Fitting a nanobody to a MafI family immunity protein

The site posed a problem of mixed chemistry: acidic side chains, hydrophobic helix surfaces and the polar backbone of a loop lay close together, and a binder had to accommodate them all. The target was a MafI family immunity protein from Bacteroidota, possibly a single domain of it, and the binder was a 116-residue nanobody. Nothing was measured; all structures and effects on binding were predicted by a model.

Target sequence: MKLKSIFGNTLKNEIRDLSENILNDQWKSRIESTEIDSAGIMDCEEIISEFLEQNEFGCAFEHLTYVISETETNLTSEQANRIKQLNKKLNS

Starting nanobody: QLQLVESGGGLVQAGGSMRLSCAASGSTINALIGWHRQAPGKQRELVAAIWNDIILYDDSVKGRFTISRDNTKNTVYLQMNSLKVEDTAVYYCARGRGLLRRNFYWGQGTQVTVSS

This is the structural model for those sequences.
């Protein structure tokens, strides 16, 4: 139970929390006002949530980074650092 | 669409240095910009990327190559030091769509040839 559950919950929660922090209400309002026609942007929260529910953490993270880069979303230094650390964990 | 043009390639001896430039048609501040290379008979591989405050390097170039951005010139640079013959390739500057590398838009590339 303990170690496996702790690592799994931590990683899922890290991705979920970062996603919600970056893709917040202000972000949603901005994206709704743009003419972005790329797939997976307007429904990104549903897509990320579904990957997380299936424990596909790599896929969830990849979609998050796709959305950020495709919409040219500005990241705070803290957010960028969290992306770096998740990338390291998921690609190590 | 952000348009990217590579320049600065050429012939250099092993151990030498070279700087590649990637001039953009607009701001690169929030864009994911990557340098890729393709050696003869090999698949194109990511060498370095810059995205917001995130900088990433392939292990084969870490410590020898430096990616940087000049926001006033809308230009991304790849400084290549301690060049090796195996660095010989066509180098491409490309805009990425997330860290999933299969969605990059490619330019014409610039040839880098490292002679022994």
């Amino acid at each position: 139970m303990k170690l496996k559950s702790i690592f799994g919950n931590t990683l899922k929660n890290e991705i979920r929390d970062l996603s919600e922090n970056i893709l917040n209400d202000q972000w949603k309002s901005r994206i709704e006002s743009t003419e972005i026609d790329s797939a997976g942007i307007m429904d990104c929260e549903e897509i990320i949530s579904e990957f997380l529910e299936q424990n596909e953490f790599g896929c969830a993270f990849e979609h998050l980074t796709y959305v950020i880069s495709e919409t040219e979303t500005n990241l705070t230094s803290e957010q960028a650092n969290r992306i770096k650390q998740l990338n390291k964990k998921l690609n190590s | 669409q952000l348009q990217l043009v590579e320049s600065g390639g050429g012939l250099v001896q092993a151990g030498g240095s070279m700087r590649l430039s990637c001039a953009a048609s607009g701001s690169t501040i929030n864009a994911l910009i990557g340098w890729h290379r393709q050696a003869p008979g090999k698949q194109r591989e990511l060498v370095a990327a810059i995205w917001n405050d995130i900088i990433l390097y392939d292990d084969s170039v870490k410590g020898r190559f430096t990616i940087s951005r000049d926001n006033t010139k809308n230009t991304v640079y790849l400084q290549m030091n301690s060049l090796k013959v195996e660095d010989t390739a066509v180098y491409y500057c490309a805009r990425g769509r997330g860290l999933l590398r299969r969605n990059f838009y490619w330019g014409q590339g610039t040839q880098v040839t490292v002679s022994s």

Numbering ran sequentially along each chain, with no antibody scheme. Initially, the binder met the target through N30 in CDR1, residues 51 to 54 in CDR2, and R95 and residues 97 to 100 in CDR3. Each candidate was made from and compared with the best design so far, called the reference.

The I54V mutation in CDR2 was predicted to be a strongly affinity-reducing change. The isoleucine had rested against target A80 and I83, and the valine variant could not be placed reliably. Losing a carbon may have loosened that hydrophobic contact in this background.

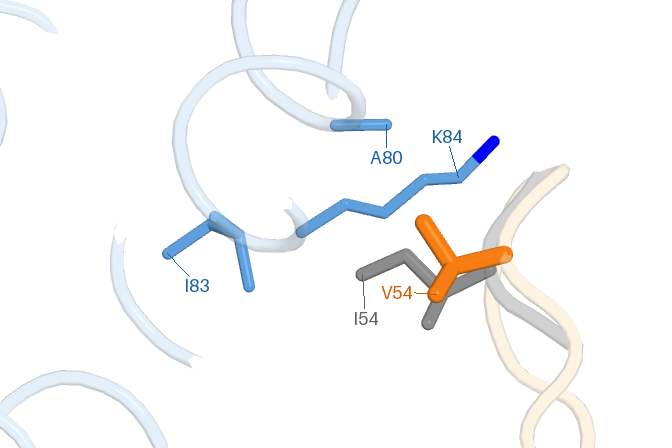
I54V overlaid on the earlier pose, with the old side chain in gray, the new one in orange and target A80, I83 and K84 in blue. Only one of the repeated predictions is pictured each time, with dashes for its possible hydrogen bonds; the discussion ignores those that don't recur across predictions.

When L32M was put into CDR1, predicted affinity fell. The leucine had only grazed target S69, and with methionine the binding mode became uncertain. So slight a contact did not explain the loss.

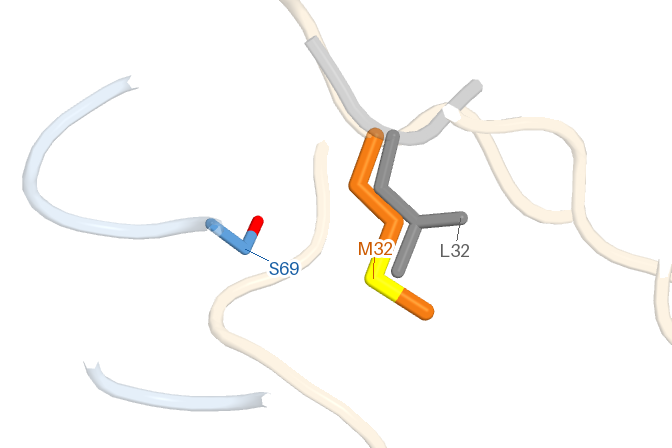
L32M beside target S69.

For N30G in CDR1, the model returned severely impaired binding. The asparagine had hydrogen-bonded to the backbone of target E72 and lain against E72 and N74. The variant had no dependable placement, perhaps because glycine removed the side chain and made the loop more flexible.

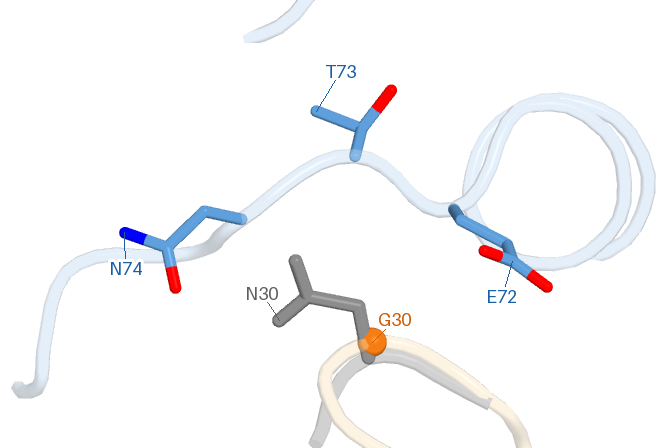
N30G overlaid on the earlier pose, with target E72, T73 and N74.

With N52Q in CDR2, the target was predicted to be engaged better than by the reference. Asparagine had contacted target L75 and hydrogen-bonded to its backbone. Glutamine bonded to the backbones of both T73 and L75 and leaned on N74, suggesting that the extra methylene brought the amide within better reach of the target loop. Binder N30 lost its contact with N74, and binder R95 its salt bridge to E72. This candidate became the reference.

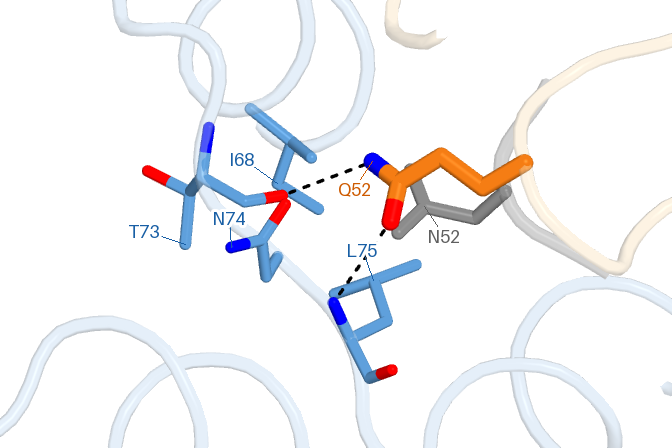
N52Q with target I68, T73, N74 and L75.

Following N30G on this new background, the modelled complex showed impaired binding. N30 had still rested on target E72, whereas glycine made no lasting contact, and binder G98 lost its backbone hydrogen bond to target S69. The effect thus appeared to extend from CDR1 into CDR3.

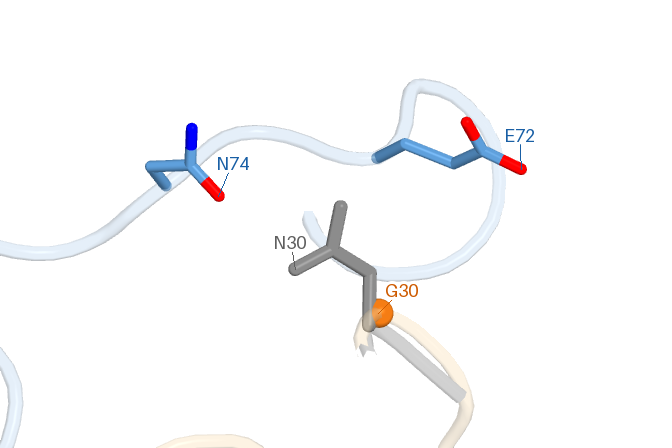
N30G with target E72 and N74.

Alongside Q52, I54V was computed to be an affinity-reducing change. Isoleucine had again covered target A80 and I83, and the shorter side chain again left the complex without a trustworthy arrangement.

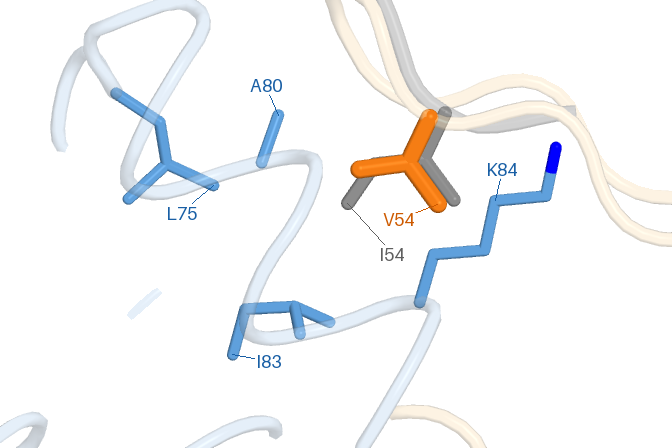
I54V with target L75, A80, I83 and K84.

When L56V went into CDR2, predicted affinity fell sharply. The leucine had lain against target K84, and the variant found no convincing fit. Lysine offers a hydrocarbon stem beneath its charge, which the shorter, beta-branched valine may have failed to reach.

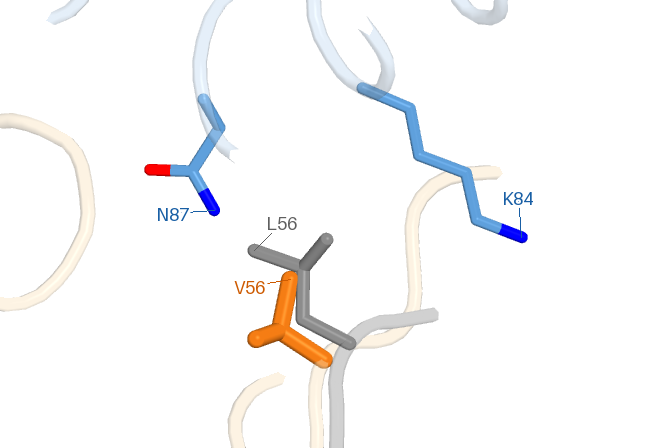
L56V with target K84 and N87.

For R101M in CDR3, the model gave essentially unaltered binding. Neither side chain held a persistent contact with the target, so the charge seemed dispensable here. The mutation was not kept.

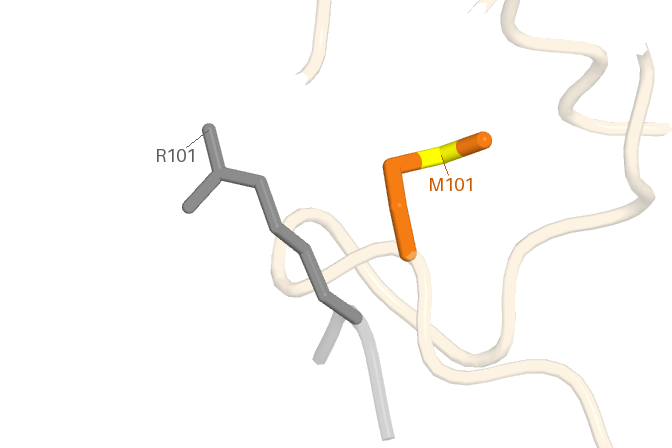
R101M with the old binder overlaid on the new pose and no target residue near enough to draw.

With D53N in CDR2, modelled engagement was worse than for the reference. Aspartate had only brushed target S77 and A80, yet its neutral counterpart left the placement uncertain. These light contacts did not account for the result.

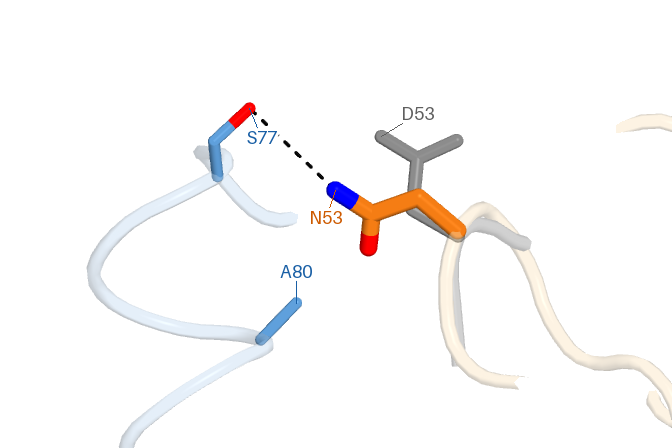
D53N with target S77 and A80.

Following G98S in CDR3, the complex showed impaired binding in the prediction. Glycine had made a backbone hydrogen bond to target S69; serine instead sat against T65 and Y66. The added contact brought no benefit, possibly because even a small side chain displaced the loop.

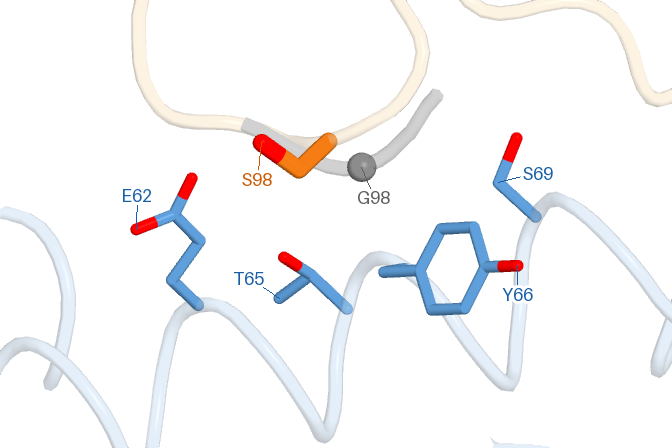
G98S with target E62, T65, Y66 and S69.

L100G in CDR3 was predicted to be a strongly affinity-enhancing change. Leucine had pressed against target E62, which glycine merely skimmed. Removing a hydrophobic group from beside a carboxylate may have left the charge better hydrated, or glycine may have let the loop relax. Binder G98 lost its hydrogen bond to target S69 here too, so that bond was apparently not essential. This candidate, carrying Q52 and G100, became the reference.

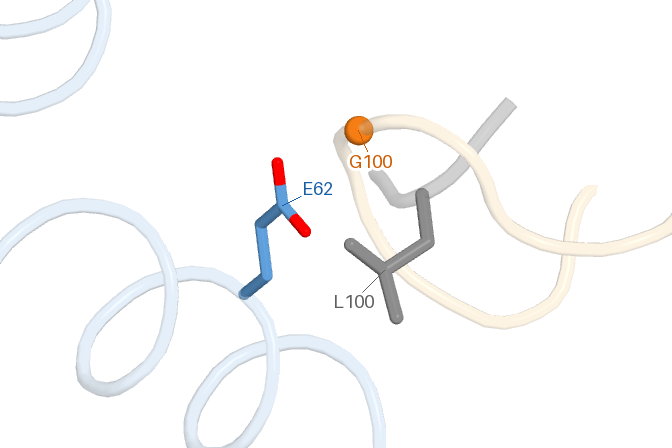
L100G beside target E62.

When W51L was introduced into CDR2, computed affinity dropped steeply. Tryptophan had spanned target T65, I68 and S69, and no reliable complex emerged with leucine. The broad indole ring probably covered this stretch of helix in a way that a smaller hydrophobic group could not.

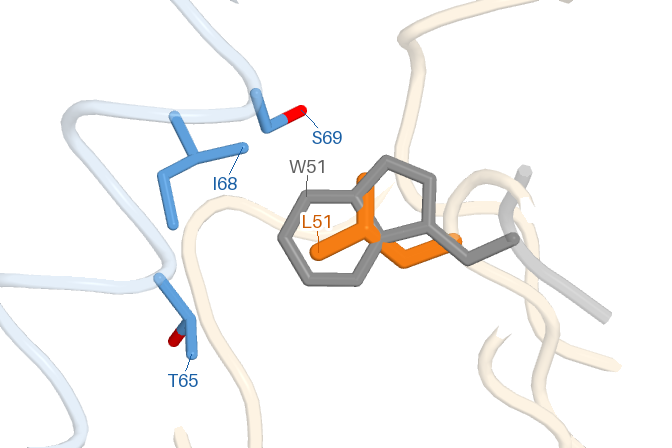
W51L with target T65, I68 and S69.

For G98F, the model reported greatly impaired binding. Glycine had sat just within reach of target T65, Y66 and S69, and the phenylalanine variant could not be positioned with confidence. Together with the serine result, this suggested too little room for a side chain, or a backbone shape that needed glycine.

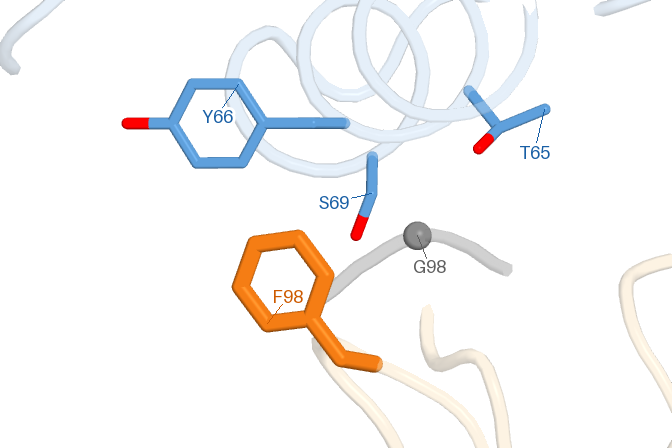
G98F overlaid on the earlier pose, with target T65, Y66 and S69.

With I54V added to Q52 and G100, the target was predicted to be engaged about as well as by the reference. This time valine preserved the contacts with target A80 and I83. The altered CDR3 may have made the interface more tolerant of a small loss elsewhere. The reference kept isoleucine.

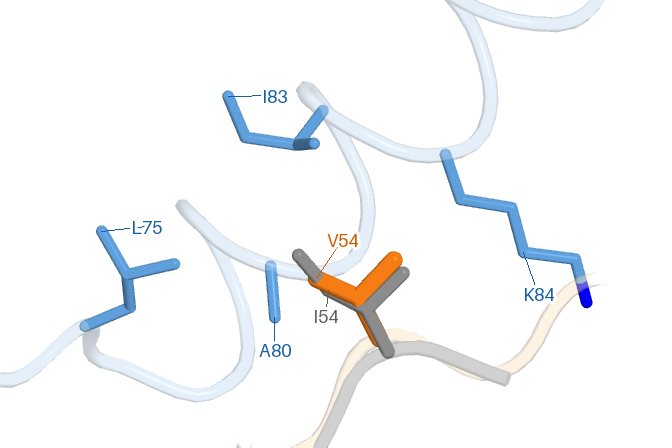
I54V near target L75, A80, I83 and K84.

Following D53Q, the modelled complex showed roughly unchanged binding. Aspartate had hydrogen-bonded to target S77 in this reference; glutamine instead bonded to the backbones of L75 and T76 and touched A80, while binder Q52 lost its packing against L75. The gains and losses seemed to cancel, implying that a negative charge was not required in this background. D53 was retained.

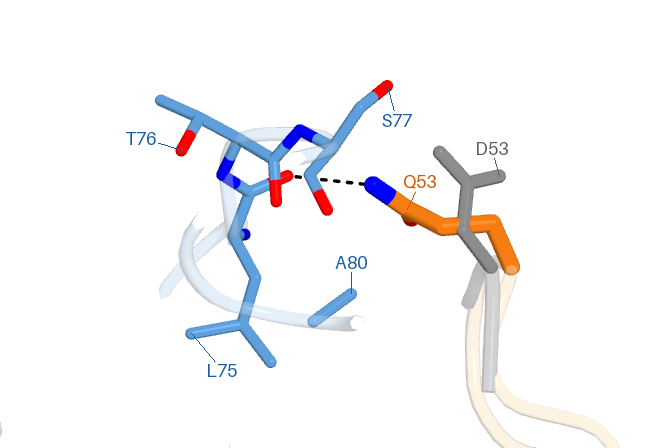
D53Q with target L75, T76, S77 and A80.

Q52M was computed to be a strongly affinity-reducing change. Glutamine had hydrogen-bonded to the backbones of target T73 and L75, and with methionine no credible binding mode remained. Methionine has similar reach but no amide, which pointed to hydrogen bonding as the main contribution of this position.

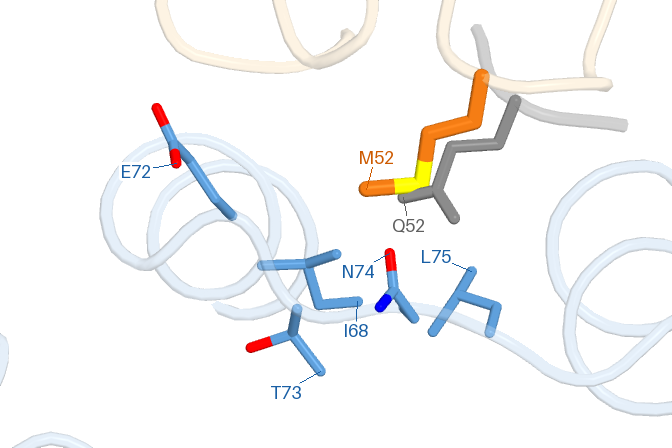
Q52M with target I68, E72, T73, N74 and L75.

When L99Q was put into CDR3, predicted affinity fell heavily. Leucine had nestled among target F61, T65 and N87, with its own backbone hydrogen-bonded to T65. The variant had no well-defined placement, plausibly because a polar amide was costly to bury beside the aromatic ring of F61.

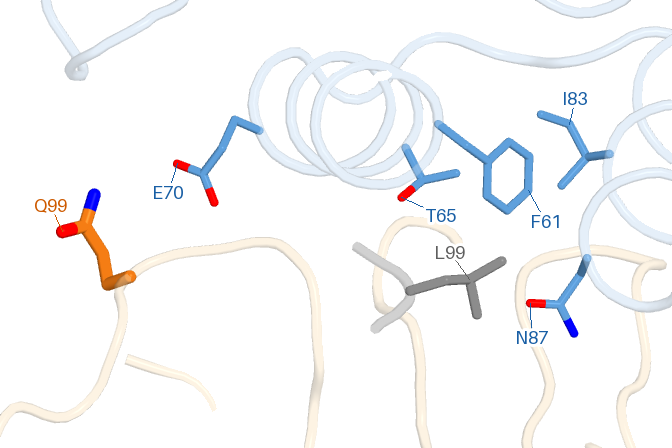
L99Q overlaid on the earlier pose, with target F61, T65, E70, I83 and N87.

For R102N in CDR3, the model indicated about the same binding. Arginine had made only glancing contact with target E62, and asparagine made none that lasted. Binder N30 regained a hydrogen bond to the backbone of target E72 without a clear net benefit, and the mutation was not kept.

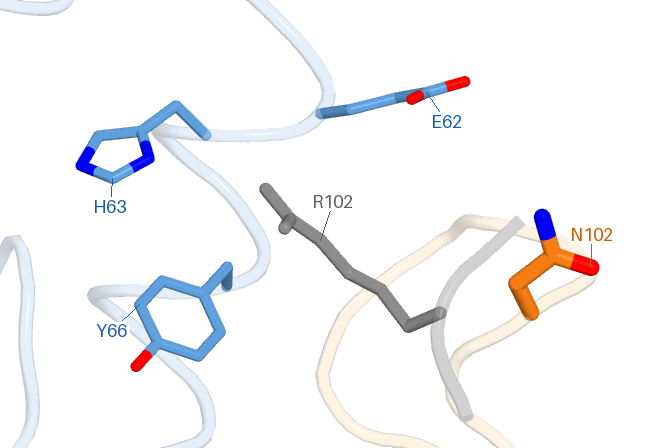
R102N with target E62, H63 and Y66.

The best design overall carried N52Q and L100G. It was predicted to bind far better than the starting nanobody, although confidence in its modelled interface was only moderate.

Final nanobody: QLQLVESGGGLVQAGGSMRLSCAASGSTINALIGWHRQAPGKQRELVAAIWQDIILYDDSVKGRFTISRDNTKNTVYLQMNSLKVEDTAVYYCARGRGLGRRNFYWGQGTQVTVSS

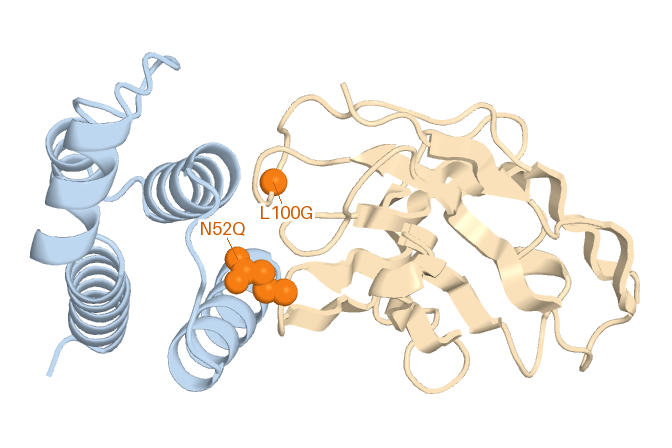
The final complex, with the target in pale blue, the binder in pale orange and the changes N52Q and L100G as orange spheres.

Taken together, the predictions favored hydrophobic side chains on the target's helices: a broad aromatic at binder position 51 over T65, I68 and S69, leucine at 99 against F61, T65 and N87, and leucine at 56 along K84. Isoleucine at 54 was the safer cover for A80 and I83, since valine was tolerated only once G100 was present. The target loop called for a polar partner, best supplied by glutamine at 52 bonding to the backbones of T73 and L75. Binder position 53 accepted aspartate or glutamine, though asparagine fared worse in an earlier background. Binder R97 kept a salt bridge to target E70, but its contribution was never tested.

The predictions also favored glycine at binder positions 98 and 100, flanking L99, and were indifferent to the replacements tried at 101 and 102. They argued against shrinking the hydrophobic anchors, making 99 polar, removing the amide at 52, adding bulk at 98, placing leucine at 100 against target E62, and putting glycine at 30 or methionine at 32 in CDR1.